The binder covered a surface formed by an extended loop, with a tryptophan and several leucines, and the helices beside it. The target was a predicted metal-binding protein from Megamonas, and the binder was a helical minibinder of 74 residues. All structures and binding outcomes here were computed, and none came from an assay.

Target sequence (possibly one domain of the protein): MITTKITVAHSDVASFLSKFQNVPRFLAYCKQCQNYNAKWSCPELTINPKTYLNDYSEIYLIGLKIIYDEETKKEINTKEKIIDFTTKLLRKMKNQLSDCLLEVEKEIPNSVSFSSGGCAWCCKCTRPSGNPCRKPEKMRYSLDSFGIDLSRVTEEFLNIKLLWGLDELPDYHTLIHAIVVKKDTDCELLMQKLNAIKINAIQLNKSLK

Starting binder: GIYKELEKQARKLSPADGRELIKPVREFKRKQTAEAGLDLIAAKMEYIAKNGSKDLAAAFKEFMSQLGTQASEQ

This is the structural model for those sequences.
Amino acid sequence: MITTKITVAHSDVASFLSKFQNVPRFLAYCKQCQNYNAKWSCPELTINPKTYLNDYSEIYLIGLKIIYDEETKKEINTKEKIIDFTTKLLRKMKNQLSDCLLEVEKEIPNSVSFSSGGCAWCCKCTRPSGNPCRKPEKMRYSLDSFGIDLSRVTEEFLNIKLLWGLDELPDYHTLIHAIVVKKDTDCELLMQKLNAIKINAIQLNKSLK
Amino acid sequence: GIYKELEKQARKLSPADGRELIKPVREFKRKQTAEAGLDLIAAKMEYIAKNGSKDLAAAFKEFMSQLGTQASEQ
Repeated sequence: MITTKITVAHSDVASFLSKFQNVPRFLAYCKQCQNYNAKWSCPELTINPKTYLNDYSEIYLIGLKIIYDEETKKEINTKEKIIDFTTKLLRKMKNQLSDCLLEVEKEIPNSVSFSSGGCAWCCKCTRPSGNPCRKPEKMRYSLDSFGIDLSRVTEEFLNIKLLWGLDELPDYHTLIHAIVVKKDTDCELLMQKLNAIKINAIQLNKSLK
Repeated sequence: GIYKELEKQARKLSPADGRELIKPVREFKRKQTAEAGLDLIAAKMEYIAKNGSKDLAAAFKEFMSQLGTQASEQ
């Protein structure tokens, strides 16, 4: 049985960006990715990631740890199986958590969430064809697209090493989302809503078999 | 798998460059961390820019394709 665990941490935005943002360094890595200039949520961004968050005071980090049991690791044991399984699983989990955070945005004035990785709402993003985003109300940027050192952030704030696996599944994957808020936000209400988030991965194993 | 192919192509470089590229391949295989994966990508950018091997570039393109699925979703 695949299990999930959500961990939440927060930091002051100015200090977070000062410590962890390096746009030139992480843009170089993004240029190696298949999503570069292919998703509206990915670099080169149409907004300035160095200044986009200037009006926000706090960032809340939401880590979704997806833990594989031994049965799953034994079954999903070839390159082709891993690619297919993780593509479907991580997309579903990302969109579930993104939907939860989009609902939190409606309840917390002037908040904006970040998804994990490239936007996955559409089967085909409109960016390669030069057309406007079809779902601008749901599209969100990710912290890595903003040049944030995700490995360091994940370890320092959430005490999780971020894992990638190629020839075998890693023990777990972690999706990193966030929500940024302004100075006058009711942060107790925000934490209450974040702590209420539940994510379910179990049914995906059945559909992948 | 892809690790063996990356090591194979690294060994076709000069002995010194090959050893320096093989280290991050083995470290990523051992650790499975995104940080070690980024170190390997950085080594790829340095050595392919200097050396231009078509076979090494192809091996890294396959590595990025396999990895990009996970990295693009995380």

Initially, binder F28, A34, L38, L67 and A71 surrounded target W164. Each candidate was made from the parent sequence, meaning the best design so far, and its swaps were kept only where stated. Swaps always refer to the binder.

## Y3->F + Q74->S

Binder Y3 lay against target L166 and D167, while Q74 touched target H173 and hydrogen-bonded to the L163 and T174 backbones. Predicted binding was essentially unchanged. F3 kept both contacts, suggesting that the hydroxyl was dispensable, and S74 found alternative hydrogen bonds with target W164 and I176.

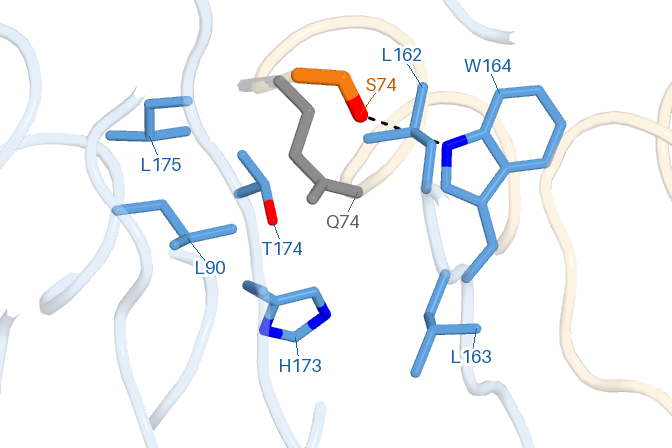
Q74->S, with the old side chain gray, the new one orange, and target residues including L163, W164 and H173 blue. The close-ups each come from a single predicted structure, whose polar contacts are dashed; a bond that most other predictions lack is treated as absent in the text.

## A34->I + Y47->L + Q74->R

Binder A34 sat against target L162 and W164, sharing a backbone hydrogen bond with L162. Binder Y47 had no stable contact, and Q74 bonded to the target backbone. Predicted affinity decreased sharply, and the binder could not be placed reliably. Branched isoleucine may have crowded the backbone pairing, though no swap was tested alone.

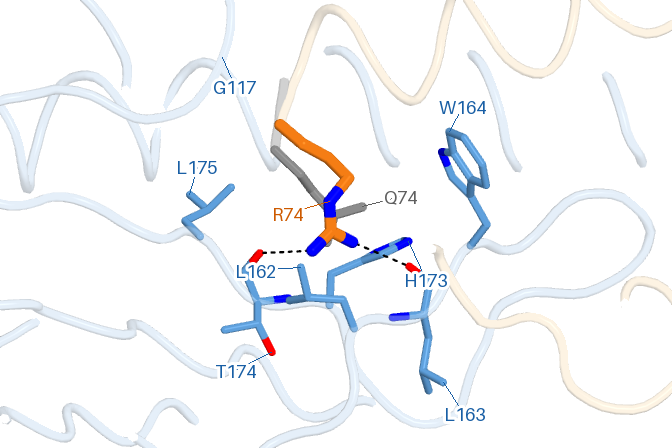
Q74->R beside target G117, L163, W164 and H173.

## T33->E + E73->Q

Binder T33 only brushed target residues 161 to 164, while E73 touched target L90 and formed a salt bridge with K94. The candidate scored level with the parent sequence. E33 reached target K161, and Q73 kept the L90 contact and hydrogen-bonded to target T87, perhaps offsetting the lost bridge.

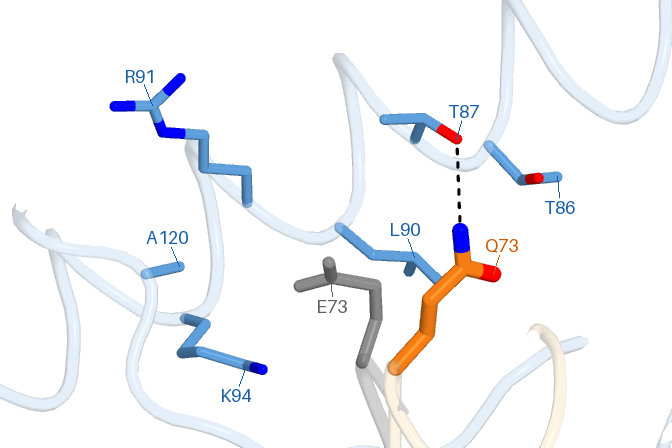
E73->Q with target T87, L90 and K94.

## G1->N + K8->R + K29->R

Binder G1 grazed target D167, and neither lysine made a lasting contact. There was no appreciable predicted gain or loss. The new residues stayed just as peripheral, and the arginines preserved the charge, which probably explains the tolerance.

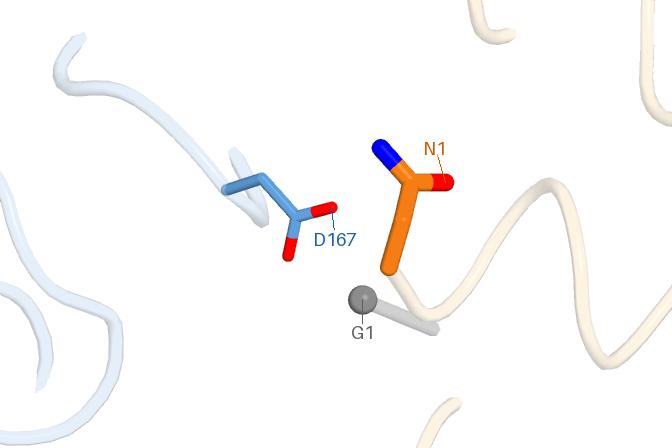
G1->N near target D167.

## A71->M + S72->G

In the binder's fourth helix, A71 touched target W164, and the S72 backbone bonded to target K94 and G118. Predicted binding was improved, and both swaps were carried forward. M71 reached target Y29 and C33 as well as W164, while G72 kept the G118 bond. The long, flexible methionine plausibly filled space that alanine had left empty, although glycine may have contributed.

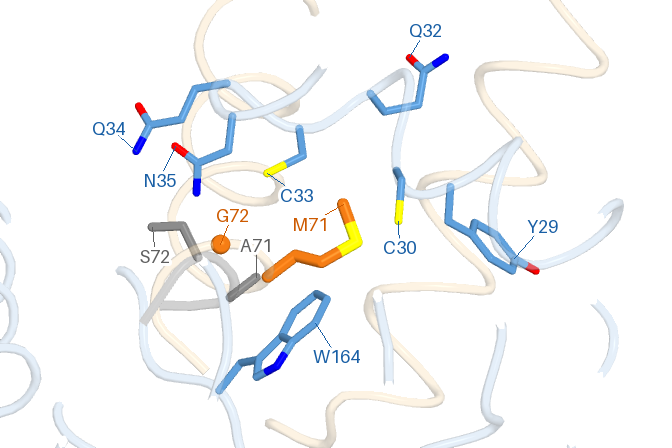
A71->M + S72->G among target Y29, C33, N35 and W164.

## L38->W + A42->M + Q70->T

Binder L38 contacted target Y29 and W164, and A42 scarcely reached Y29. Binder Q70 touched target W164 and L166 and bonded to the G165 backbone. Predicted affinity stayed about the same. W38 added target Q32 and M42 settled against Y29, but T70 retained only W164. Extra packing may have balanced the lost hydrogen bond.

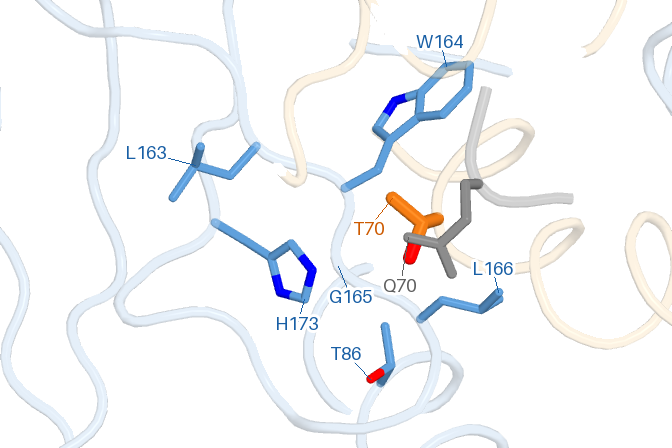
Q70->T with target W164, G165, L166 and H173.

## T33->I + M45->L + L67->R

Binder T33 touched target K161, M45 covered target A28, Y29 and Q32, and L67 rested on target W164 and L166. The result was a large predicted loss, with no dependable model of the complex. Placing a charged arginine against two hydrophobic side chains was a likely cause, but the other swaps could have shared the blame.

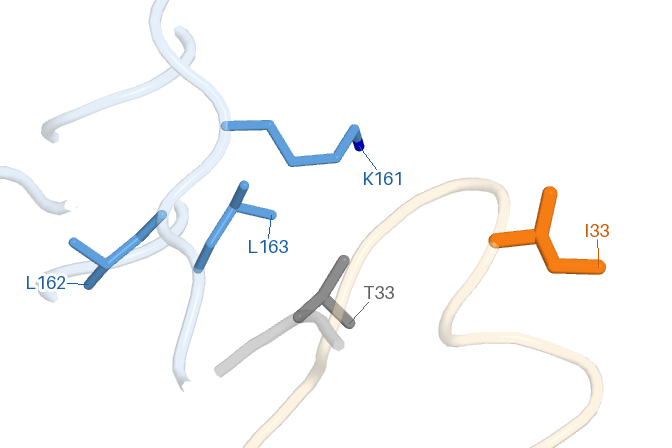
T33->I laid onto the earlier design's pose, beside target K161, L162 and L163.

## T33->L + Q66->F + G72->T

Binder T33 met target K161, Q66 met target K79 and L166, and G72 paired with the backbone of target G118. This candidate scored far below the parent sequence, and its placement was uncertain. Position 72 had accommodated serine and glycine, so branched threonine may have fitted poorly, but no contacts were available to support this.

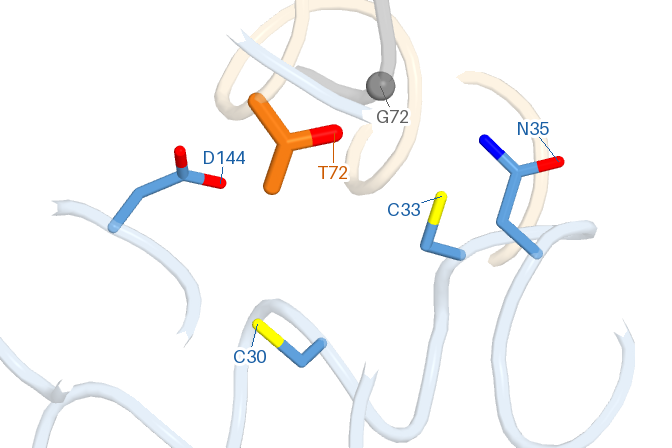
G72->T with target C30, C33, N35 and D144.

## Q32->R + L67->M + Q74->H

Binder Q32 bonded to the backbones of target W164 and E168 and touched P170. Binder L67 lay on target W164 and L166, and Q74 bonded to target G117 and L163. Predicted binding was reduced. R32 gained a salt bridge with target E168 and M67 kept both partners, but H74 lost the hydrogen bonds. The looser terminus may have outweighed the new charge pair.

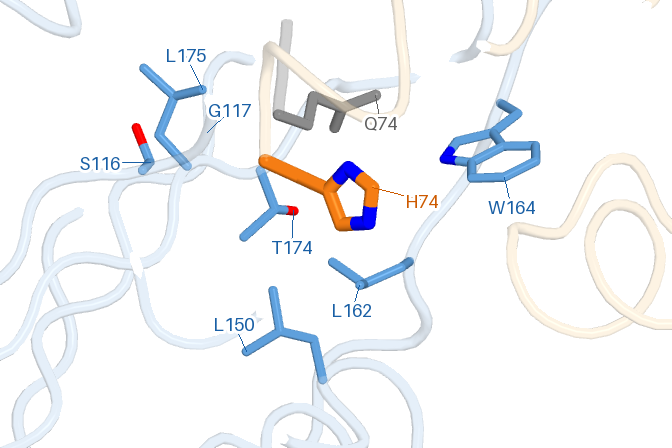
Q74->H near target G117, L162, W164 and T174.

## Q32->K + E46->K + E73->Q

Binder Q32 engaged target W164, E168 and P170, E46 had no regular partner, and E73 bonded to target T87. Predicted affinity increased, and all three swaps entered the parent sequence. K32 kept the W164 backbone bond and formed a salt bridge with target E168. Binder Q73 lay against target L90, and Q70 regained a hydrogen bond to target H173. The bridge may have helped, although arginine had formed one in a candidate that scored lower, so a bridge was not sufficient.

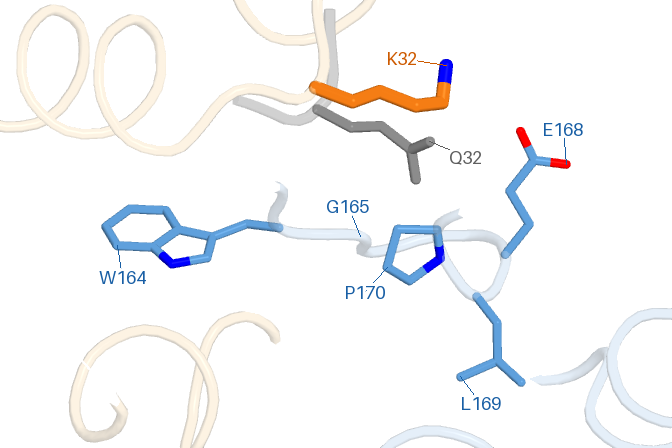
Q32->K beside target W164, E168 and P170.

## F28->V + L67->M + M71->F

Binder F28 and L67 both pressed against target W164 and L166, while M71 spanned target Y29, C33 and W164. The candidate was predicted to bind much worse. V28 lost W164 and hardly reached L166, M67 lost L166, and F71 lost Y29. Together, the swaps probably thinned the hydrophobic cover over the target loop.

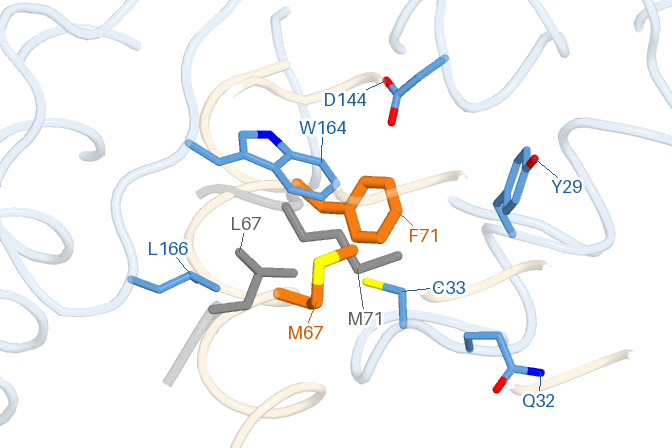
L67->M + M71->F among target Y29, C33, W164 and L166.

## T33->E + E35->S + L67->V

Binder T33 skimmed target K161 to L163, E35 skimmed target S151, and L67 contacted target W164 and L166. Predicted binding was about unchanged. E33 formed a salt bridge with K161, and the S35 backbone bonded to S151, while V67 lost L166. The polar gains may have compensated for the shorter hydrophobic side chain.

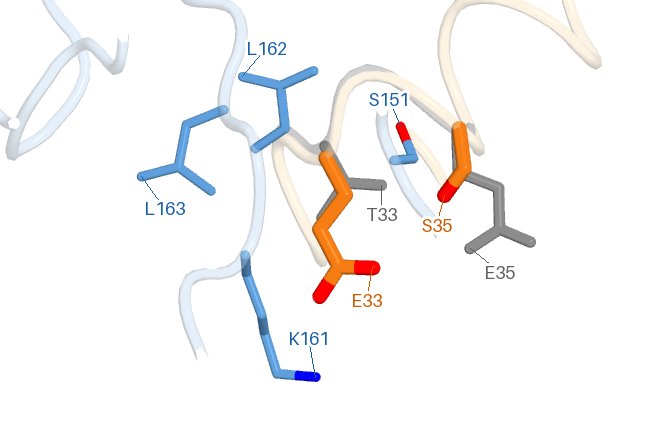
T33->E + E35->S with target S151, K161, L162 and L163.

## K32->Q + Q70->H + Q74->R

Binder K32 paired with target E168, Q70 bonded to target G165 and H173, and Q74 bonded to the backbone of target G117. A large predicted loss followed. Binder Q32 gave up the salt bridge, H70 lost both hydrogen bonds and touched target L166, and L67 slipped off L166. R74 added bonds to target S116 and L163, apparently too little to compensate.

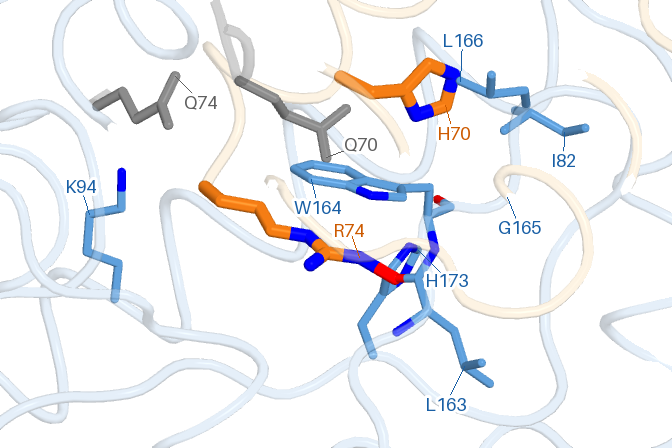
Q70->H + Q74->R near target W164, G165, L166 and H173, with the old binder laid onto the new pose.

## Y3->N + K32->V + A34->W

Binder Y3 touched target L166, K32 engaged target W164 and E168, and A34 nestled against target L162 and W164. Predicted affinity decreased steeply, leaving no trustworthy bound arrangement. Valine cannot form a salt bridge, and tryptophan, like isoleucine earlier, may have been too bulky for position 34.

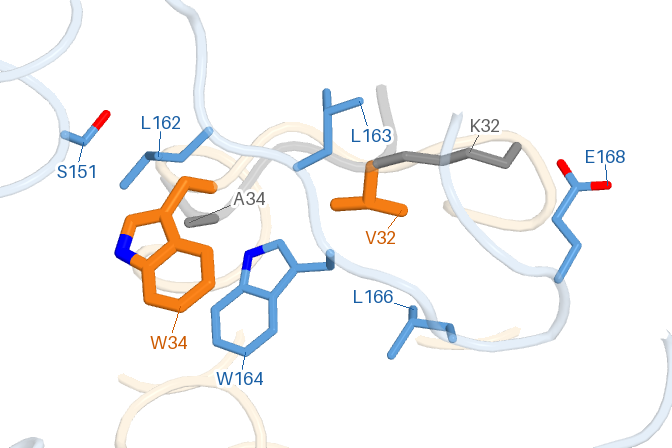
K32->V + A34->W with target L162, W164 and E168.

## T33->E + L67->V

Binder T33 lay loosely beside target K161 to L163, and L67 sat on target W164 and L166. The pair scored far below the parent sequence. E33 bridged to K161 and V67 kept both partners, so the contacts did not explain the drop. The same swaps had been neutral alongside E35->S, suggesting that the serine had offset a cost, perhaps that of the shorter valine.

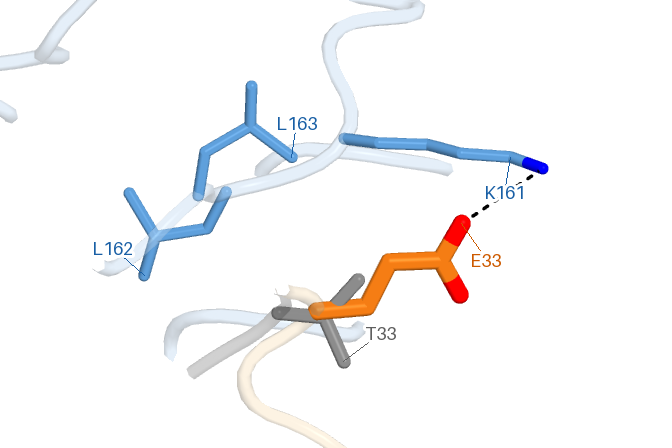
T33->E beside target K161, L162 and L163.

## P24->K + T33->E + K44->L

Binder P24, in the second helix, had no persistent target contact. Binder T33 lightly touched target K161 to L163, and K44 hydrogen-bonded to target Q32. The candidate was predicted to bind better, and its swaps were kept. E33 rested on K161 and binder F60 now met target Q32, while neither K24 nor L44 held a target contact. Replacing proline may have steadied the helix, but the contacts gave no clear explanation.

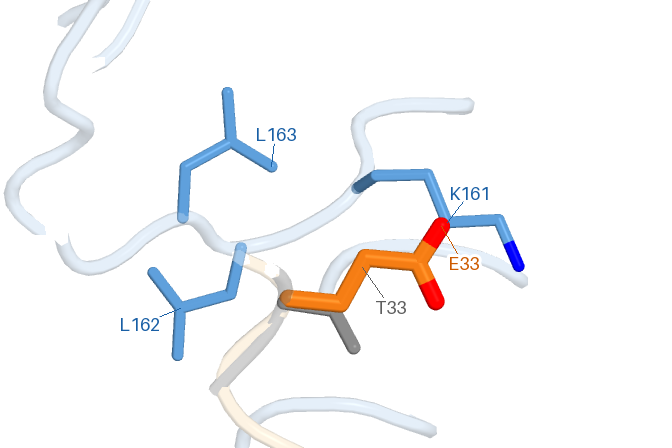
T33->E with target K161, L162 and L163.

## What the predictions favor

The last candidate was the best overall. It scored far above the starting binder and had a confidently modelled interface, carrying P24->K + Q32->K + T33->E + K44->L + E46->K + A71->M + S72->G + E73->Q.

Final binder: GIYKELEKQARKLSPADGRELIKKVREFKRKKEAEAGLDLIAALMKYIAKNGSKDLAAAFKEFMSQLGTQMGQQ

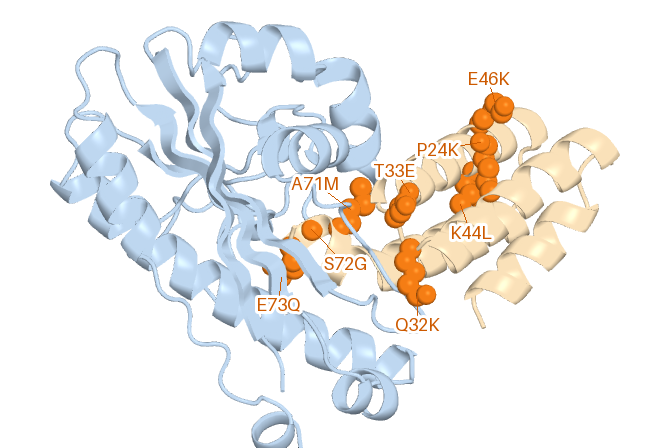
The final complex, with the target pale blue, the binder pale orange and side chains that differ from the start as orange spheres.

The predictions favored a hydrophobic enclosure of target W164 and L166, built from aromatic F28, leucine at 67 and flexible methionine at 71. Binder L38, I41, M45 and M71 extended this cover to target Y29. Backbone hydrogen bonds from binder positions 32, 34, 72 and 74 held the edges, with small residues at 34 and 72. The preferred polar side chains were lysine at 32, facing target E168, and glutamine at 70, bonding to target G165 and H173.

Predicted losses accompanied bulk at binder position 34, branching at 72, a smaller residue at 28, and arginine or histidine at 74. No candidate that replaced L67 scored above its parent sequence. These swaps all came in combinations, so each preference remains an inference, but new salt bridges did not reliably make up for disturbing the packing and hydrogen bonds around target W164.